An arginine on one of the target's strands stands out at this site, a positive charge among several histidines, with a helical surface nearby. The target is a HicA family toxin from a type II toxin-antitoxin system, and the binder is a nanobody.

Target sequence: MKIPRNIIGSQLATLLEVYGYKVTRQIGSHIRLTTQKNGDHHITIPLHKAIHIGTLNNILKAISDHLEIDKETLVDELFSAR

Starting nanobody: QVQLQESGGGLVQAGESLRLSCAASGGTFSIYQMGWFRQAPGKEREFVASILLRGGYTYAMDFVKGRFTISRDNSKNTLYLQMNSLKPEDTAVYYCAASRSVIDPLEEELYDYWGQGTQVTVSS

Folding the sequences together gives this model.
Amino acid sequence: MKIPRNIIGSQLATLLEVYGYKVTRQIGSHIRLTTQKNGDHHITIPLHKAIHIGTLNNILKAISDHLEIDKETLVDELFSAR
Amino acid sequence: QVQLQESGGGLVQAGESLRLSCAASGGTFSIYQMGWFRQAPGKEREFVASILLRGGYTYAMDFVKGRFTISRDNSKNTLYLQMNSLKPEDTAVYYCAASRSVIDPLEEELYDYWGQGTQVTVSS
Repeated sequence: MKIPRNIIGSQLATLLEVYGYKVTRQIGSHIRLTTQKNGDHHITIPLHKAIHIGTLNNILKAISDHLEIDKETLVDELFSAR
Repeated sequence: QVQLQESGGGLVQAGESLRLSCAASGGTFSIYQMGWFRQAPGKEREFVASILLRGGYTYAMDFVKGRFTISRDNSKNTLYLQMNSLKPEDTAVYYCAASRSVIDPLEEELYDYWGQGTQVTVSS
């Protein structure tokens, strides 16, 4: 499954709601998302701009590691129906 | 609550090596990303390298790639920066930083905790 190259942070935030990620802080042009699922975990993304692909890849790895699901399954669940 | 203390700085000759340490204490289980920054006299603080604490993925800027290695000892809650082949332009105060979140490591305002810095001086 392909990772989108120009996803906006607010779009990713909406997609991550199914994993319990909610906005808990804003830091300038960035928002912090926090989930309680499988324990507390935080990621920080730009709110109104596309996420750099390298940063997006790292965020997806971190989420997959935290939730203990493989990255390909996570990517498929987040992006294949979109 | 998380406190970061750098050590290992000093005066060295060009071509020599130093290893910087950053001891983390107080609630460190909540830290997901750490990095090193540096600030030379009269310049803006700049990103050097980072590590994701889970998974161990590292990233370093091109100007230090191949010379500096970031690493971590989980059993001691200590972050390291091994600096080899030092040059006079590496002279700076080096800062350890940490975030409770996975972040874009280049954005210094996204780090939650900072150490006080350790001076590295490289003479020619």

None of these nanobodies has been made or assayed, so every structure and binding effect here is a prediction. Numbering runs sequentially along each chain, without an antibody scheme. Each design changes the parent sequence, the best one so far, and is compared with it.

At the start, the nanobody's CDR3 lies along the target's strand from His42 to Thr44 and pairs with that arginine, Arg32. CDR2 meets the target's helix around Asn58 and Asp65, and CDR1 reaches the target's His41.

## Design 1

The change is aspartate 104 to asparagine in CDR3, where the aspartate only grazes the target's His52 and Thr55. Predicted binding is much weaker.

Asn104 still brushes the target's Thr55, and the nanobody's Ile103 settles against the target's Thr44. These small shifts do not explain the loss. The two side chains have nearly the same shape, so the negative charge may be what matters.

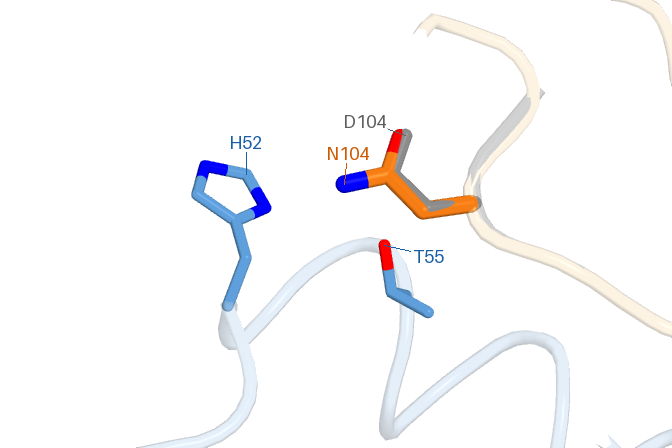
Aspartate 104 to asparagine near the target's His52 and Thr55, with the old side chain gray, the new one orange and target residues blue. These views use one predicted model apiece and draw its polar contacts as dashes; the text counts only contacts that most of the models share.

## Design 2

In CDR1, tyrosine 32 to glutamate replaces a ring that rests on the target's His41 and hydrogen-bonds to the backbone of its Asp40. This design is predicted to bind better and becomes the parent sequence.

Glu32 makes only slight contact with His41. In CDR2, Arg54 trades its hydrogen bond to the backbone of the target's Asp65 for one to His66, and Tyr57 eases off the target's Asn58. The contacts offer no clear reason for the gain, though a smaller, acidic side chain may suit a site rich in histidine and arginine.

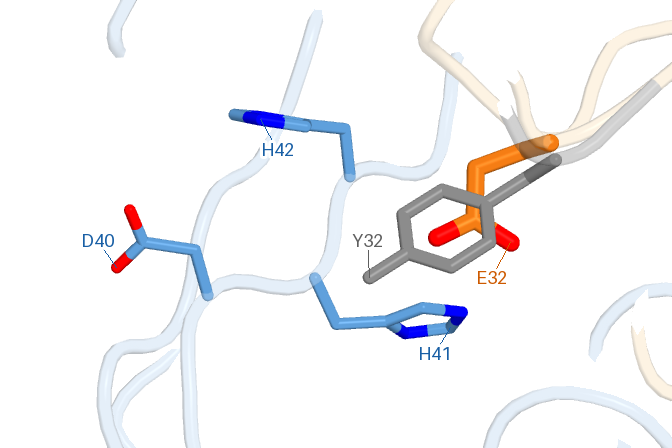
Tyrosine 32 to glutamate beside the target's Asp40, His41 and His42.

## Design 3

Aspartate 104 to leucine puts a hydrophobic group where the acid skims the target's His52 and Thr55. The calculation strongly disfavors it.

Leu104 lies against the target's His30, Pro46 and Thr55, but the nanobody's Leu52 and Val102 lose the helix residues Asn58 and Ile59, respectively. Local packing apparently cannot replace the aspartate, which may help set the shape of the loop.

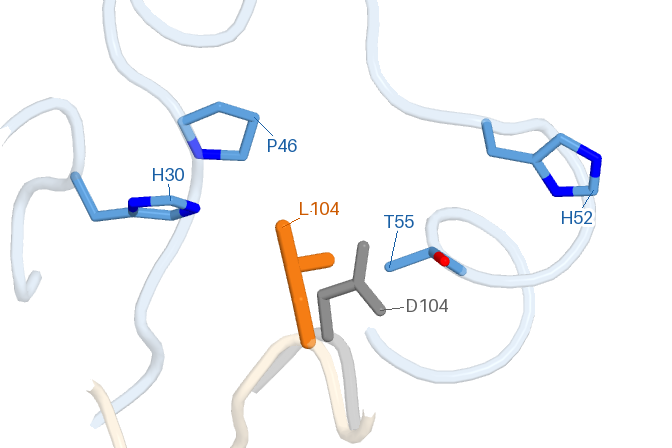
Aspartate 104 to leucine among the target's His30, Pro46, His52 and Thr55.

## Design 4

Two changes come together, arginine 54 to glycine in CDR2 and serine 101 to glutamine in CDR3. Arg54 leans on and hydrogen-bonds to the target's His66. Ser101 nestles against the target's Arg32, His42 and Ile43, hydrogen-bonding to the backbone from His42 to Thr44 and to the Thr44 side chain. By the model, the pair is far less likely to bind.

No reliable placement emerges for the nanobody. Glutamine may be too long for the serine's niche, but losing the arginine could also contribute.

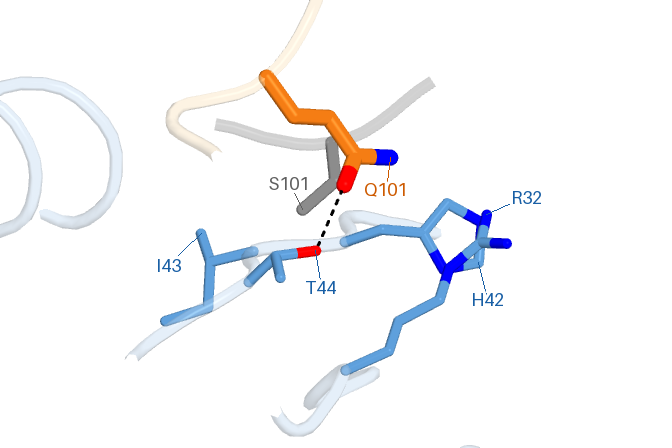
Serine 101 to glutamine, with the target's Arg32, His42, Ile43 and Thr44.

## Design 5

Serine 101 to valine, made alone, removes the hydroxyl from the residue bonded to the target's His42 to Thr44 strand. The change is predicted to impair binding severely.

Val101 touches the target's Arg32 and His42, but the serine's hydrogen bonds are gone and the nanobody shifts. Its Gln33 and Leu52 gain contacts on the helix, while Val102 leaves the target's Ile59 and Asp112 loses its salt bridge to Arg32. The serine's bonds probably hold CDR3 in register.

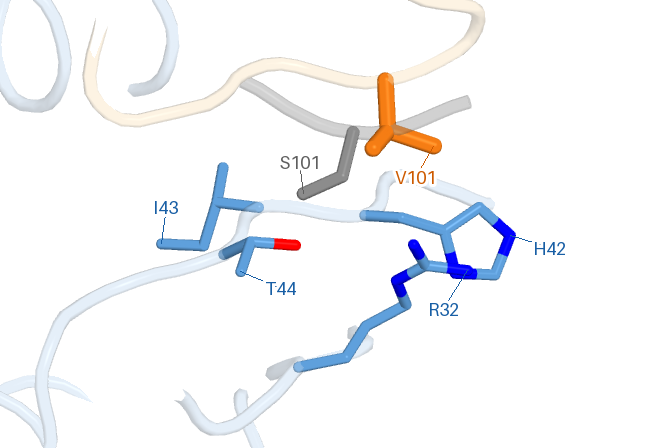
Serine 101 to valine against the target's Arg32, His42, Ile43 and Thr44.

## Design 6

Isoleucine 103 to leucine alters a CDR3 residue in light contact with the target's Thr44 and Thr55. Predicted binding is weaker.

Leu103 touches the same residues just as lightly, but its neighbor Val102 no longer sits against the target's Ile43. Isoleucine branches close to the backbone and favors an extended chain, which may help position that valine.

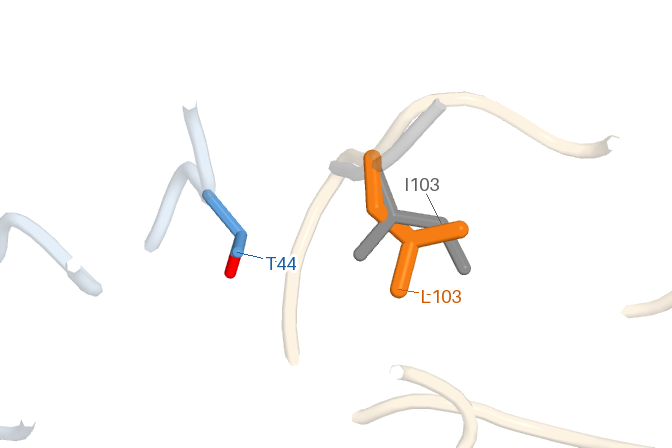
Isoleucine 103 to leucine next to the target's Thr44.

## Design 7

Serine 101 to asparagine offers a larger polar group in place of the hydroxyl bonded to the target's His42 to Thr44 strand. The design is predicted to bind far worse.

The model cannot settle on a bound arrangement. Polarity alone seems insufficient, presumably because an amide cannot make the serine's bonds within the same space.

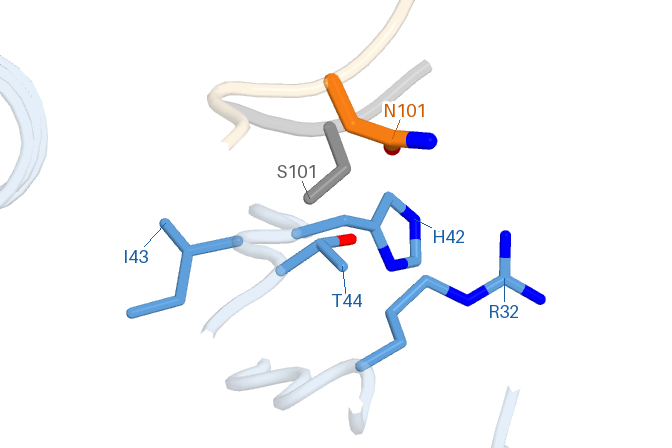
Serine 101 to asparagine, with the target's Arg32, His42, Ile43 and Thr44.

## Design 8

Glutamate 32 to tryptophan returns an aromatic ring to CDR1, where the glutamate just reaches the target's His41. This is heavily disfavored by the calculation.

Trp32 does pack against His41, and the nanobody's Tyr57 moves from the target's Lys61 to Asn58. Glutamate now outperforms both tyrosine and tryptophan, suggesting that small size or negative charge counts for more here than covering the histidine.

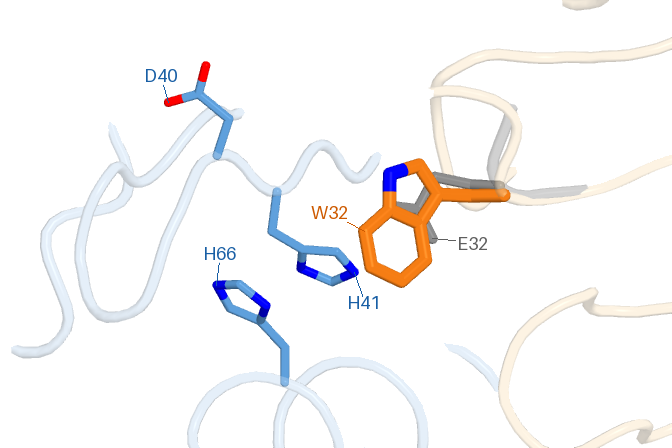
Glutamate 32 to tryptophan near the target's Asp40, His41 and His66.

## Design 9

In CDR3, arginine 100 to isoleucine replaces a positive charge lying close to the target's own Arg32. The design is more likely to bind, by the model, and is carried forward as the parent sequence.

Ile100 rests on the target's Arg32 and His42. The nanobody's Glu32 now hydrogen-bonds to the target's His41, and Val102 reaches its Asn58. The likely explanation is that repulsion between like charges gives way to nonpolar packing.

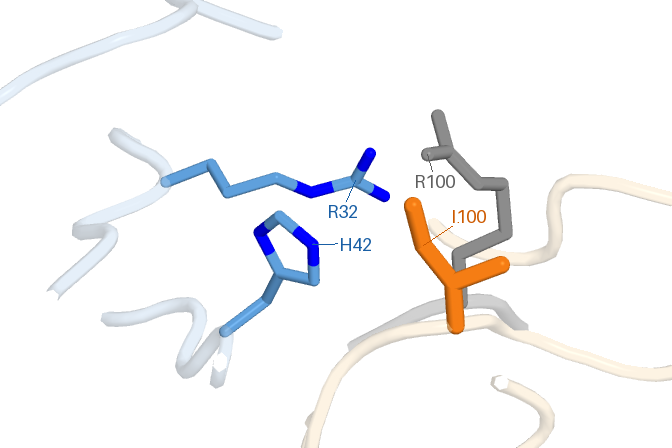
Arginine 100 to isoleucine beside the target's Arg32 and His42.

## Design 10

This design combines glutamine 33 to glutamate in CDR1 with leucine 52 to phenylalanine in CDR2. Gln33 has no lasting contact with the target, while Leu52 lies on the helix at Asn58. Predicted binding is stronger, and both changes enter the parent sequence.

Phe52 spreads across the target's Asn58, Lys61 and Ala62, and Glu33 just brushes Asn58. The nanobody's Arg54 gains the target's Ala62 and Glu109 gains its Ile27, while Tyr57 leaves Lys61 and Ile100 leaves Arg32. Broader coverage of the helix is a plausible cause, as is the added negative charge, and the two cannot be separated.

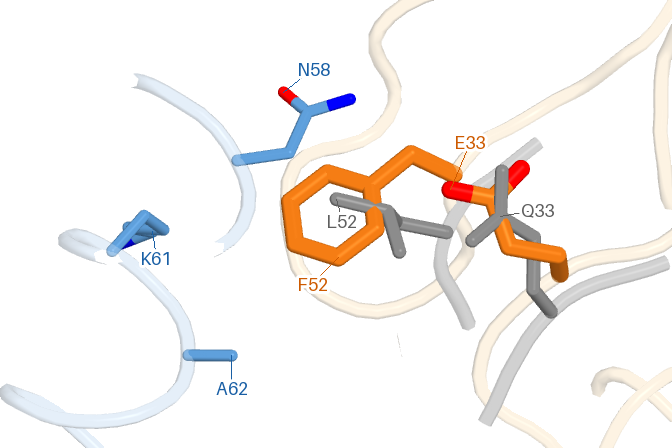
Leucine 52 to phenylalanine and glutamine 33 to glutamate, facing the target's Asn58, Lys61 and Ala62.

## Design 11

Serine 101 to glycine removes the side chain tucked against the target's Arg32 and bonded to its His42 to Thr44 strand. The model finds binding much less likely.

Gly101 has only faint contact with Arg32, His42 and Ile43. The nanobody's Ile100 regains Arg32, and Glu109 slips off the target's Ile27. Since glycine cannot crowd anything, the hydroxyl itself probably matters, although extra loop flexibility may also hurt.

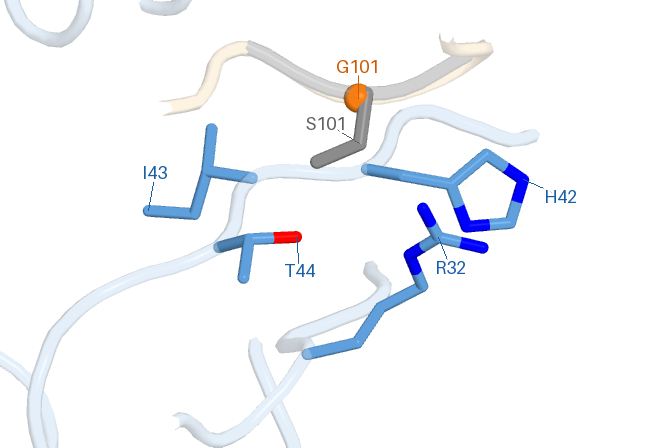
Serine 101 to glycine at the target's Arg32, His42, Ile43 and Thr44.

## Design 12

Serine 101 to leucine places a bulky hydrocarbon where the serine hydrogen-bonds to the target's His42, Ile43 and Thr44. Predicted binding becomes far weaker.

The model yields no dependable complex. Leucine has neither the small size nor the hydroxyl that this position appears to need.

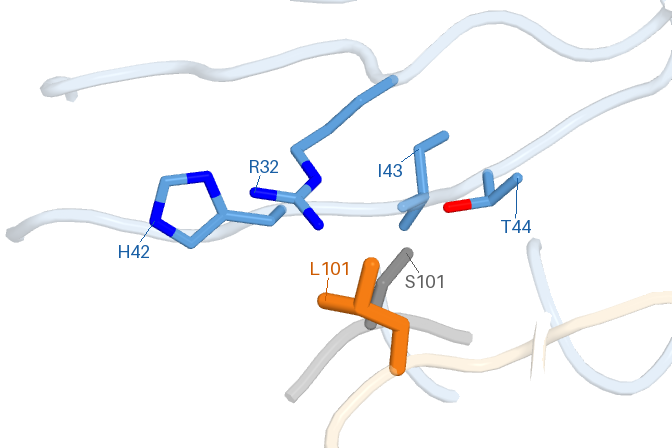
Serine 101 to leucine, with the target's Arg32, His42, Ile43 and Thr44.

## Design 13

Aspartate 104 to tryptophan brings a large ring to the spot where the acid grazes the target's His52 and Thr55. This is predicted to impair binding greatly.

Trp104 lies against Thr55, while the nanobody's Phe52 loses the target's Lys61. Three very different neutral residues have now fared badly here, which points to the carboxylate, although the contacts do not reveal its role.

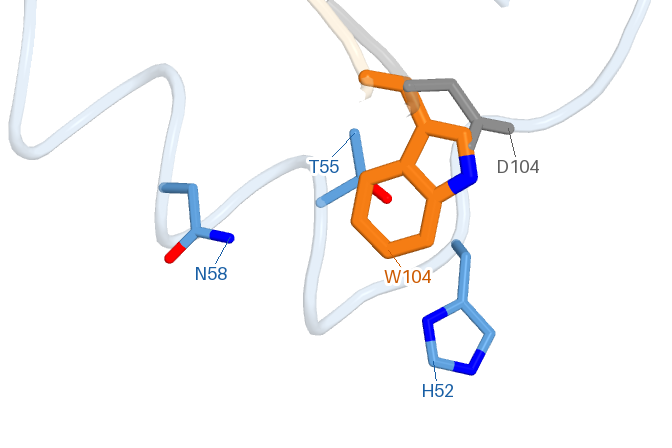
Aspartate 104 to tryptophan near the target's His52, Thr55 and Asn58.

## Design 14

Leucine 110 to phenylalanine enlarges a CDR3 side chain seated on the target's Ile27, His30 and Thr44. The resulting nanobody is predicted to bind much worse.

Phe110 keeps those partners, and its backbone gains a hydrogen bond to the target's Arg32. However, the nanobody's Ile103 comes off Thr44 and Glu107 comes off His30. The ring may push the rest of the loop away from a patch that leucine already fills.

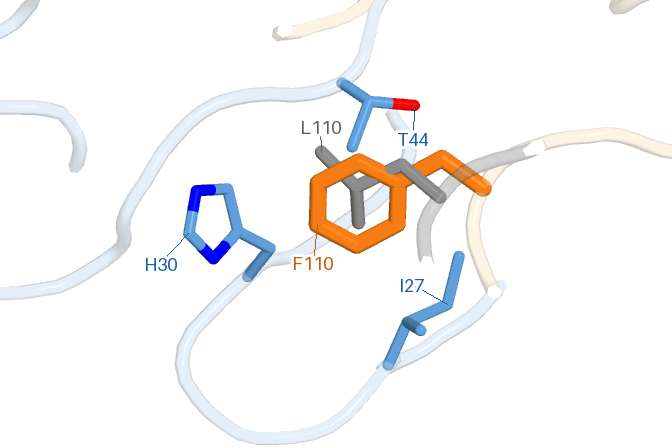
Leucine 110 to phenylalanine on the target's Ile27, His30 and Thr44.

## Design 15

Valine 102 to tyrosine is paired with leucine 110 to arginine. Val102 makes backbone hydrogen bonds with the target's His42 and Thr44, and its side chain meets Ile43, Asn58 and Ile59. Leu110 covers the target's Ile27, His30 and Thr44. The calculation disfavors the pair by a wide margin.

No convincing pose is found. Tyrosine may overfill the space between strand and helix, and arginine brings positive charge toward a basic surface, so either could be responsible.

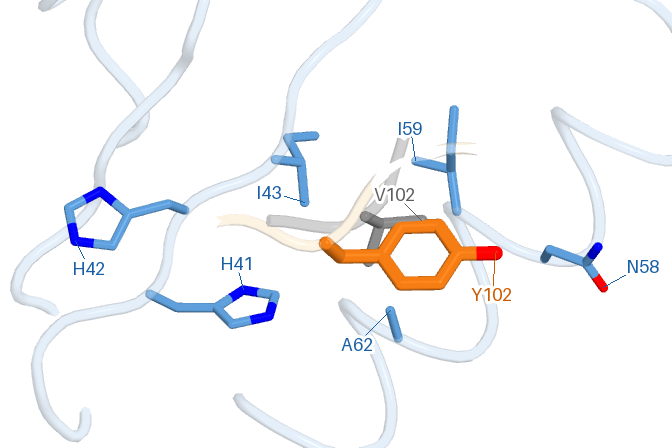
Valine 102 to tyrosine, with the target's His41, His42, Ile43, Asn58, Ile59 and Ala62.

## Design 16

Here the changes are phenylalanine 52 to threonine and valine 102 to histidine. Phe52 covers the target's Asn58, Lys61 and Ala62, while Val102 pairs with the strand and touches the target's Ile43, Asn58 and Ile59. Together they make predicted binding much weaker.

His102 keeps the valine's bonds and partners, but Thr52 has no stable contact. Among other shifts, the nanobody's Glu32 loses its bond to the target's His41, and Ile103 leaves Thr44. Uncovering the helix may be costly, as may placing a polar ring among isoleucines.

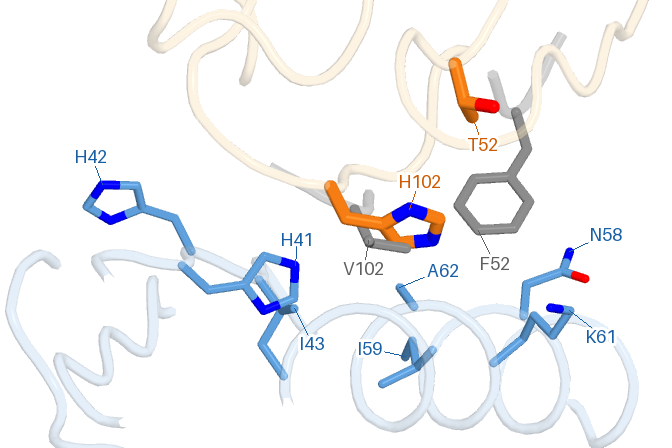
Valine 102 to histidine and phenylalanine 52 to threonine, with target residues including Ile43, Asn58, Ile59, Lys61 and Ala62.

## Design 17

Aspartate 112 to asparagine neutralizes the CDR3 residue that forms salt bridges with the target's Arg25 and Arg32. By the model, this design is less likely to bind.

Asn112 retains only a glancing contact with Arg32, and the nanobody's Ser101 also loses its packing on that arginine. The acid probably both attracts the arginines and holds Arg32 in place.

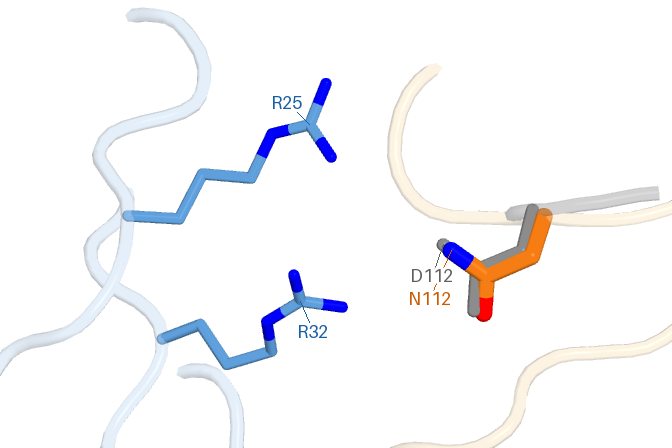
Aspartate 112 to asparagine opposite the target's Arg25 and Arg32.

## Design 18

Tyrosine 57 to tryptophan in CDR2 accompanies glutamate 109 to aspartate in CDR3. Tyr57 skims the target's Asn58, and Glu109 rests on its Ile27. Predicted binding is essentially unchanged, and the parent sequence stays.

Trp57 reaches the target's Lys61, while the shorter Asp109 draws back from Ile27. A gain and a loss may cancel, or both positions may simply be tolerant.

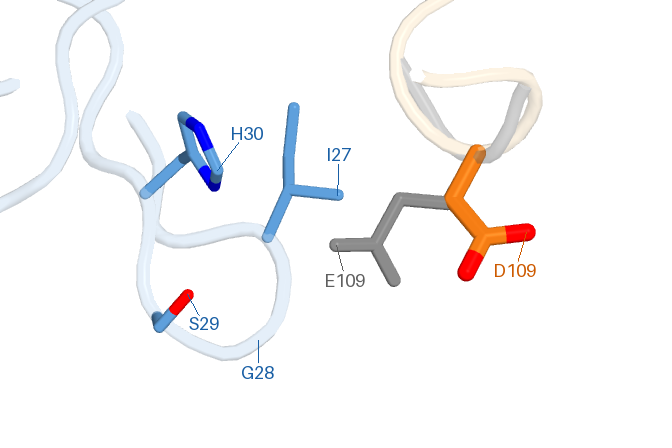
Glutamate 109 to aspartate near the target's Ile27, Gly28, Ser29 and His30.

## What the predictions favor

The best sequence is design 10, which is predicted to bind far better than the start, with a confidently modelled interface. It carries tyrosine 32 to glutamate, glutamine 33 to glutamate, leucine 52 to phenylalanine and arginine 100 to isoleucine.

Final nanobody: QVQLQESGGGLVQAGESLRLSCAASGGTFSIEEMGWFRQAPGKEREFVASIFLRGGYTYAMDFVKGRFTISRDNSKNTLYLQMNSLKPEDTAVYYCAASISVIDPLEEELYDYWGQGTQVTVSS

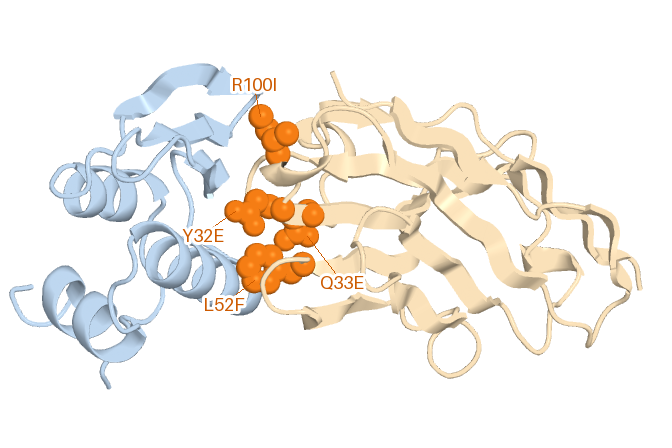
The final complex, with the target pale blue, the nanobody pale orange and side chains that differ from the start as orange spheres.

The predictions favor a CDR3 fitted closely to the target's His42 to Thr44 strand. In the nanobody, that means a small hydroxyl at Ser101, where no replacement is tolerated, followed by the compact, branched Val102 and Ile103. Leu110 suits the target's Ile27 and His30 patch better than an aromatic ring does. A ring appears welcome at nanobody position 52, over the helix, though its benefit is seen only together with Glu33.

Around this core, the calculations prefer acids: the nanobody's Asp112 opposite the target's Arg25 and Arg32, Glu32 beside the target's His41, and Asp104 despite its slight contact. Nanobody position 100 does better with nonpolar isoleucine than with arginine. The things to avoid are positive charge near the target's Arg32, removal of those acids, and added bulk at nanobody positions 32, 101, 104 and 110, even where it creates new contacts.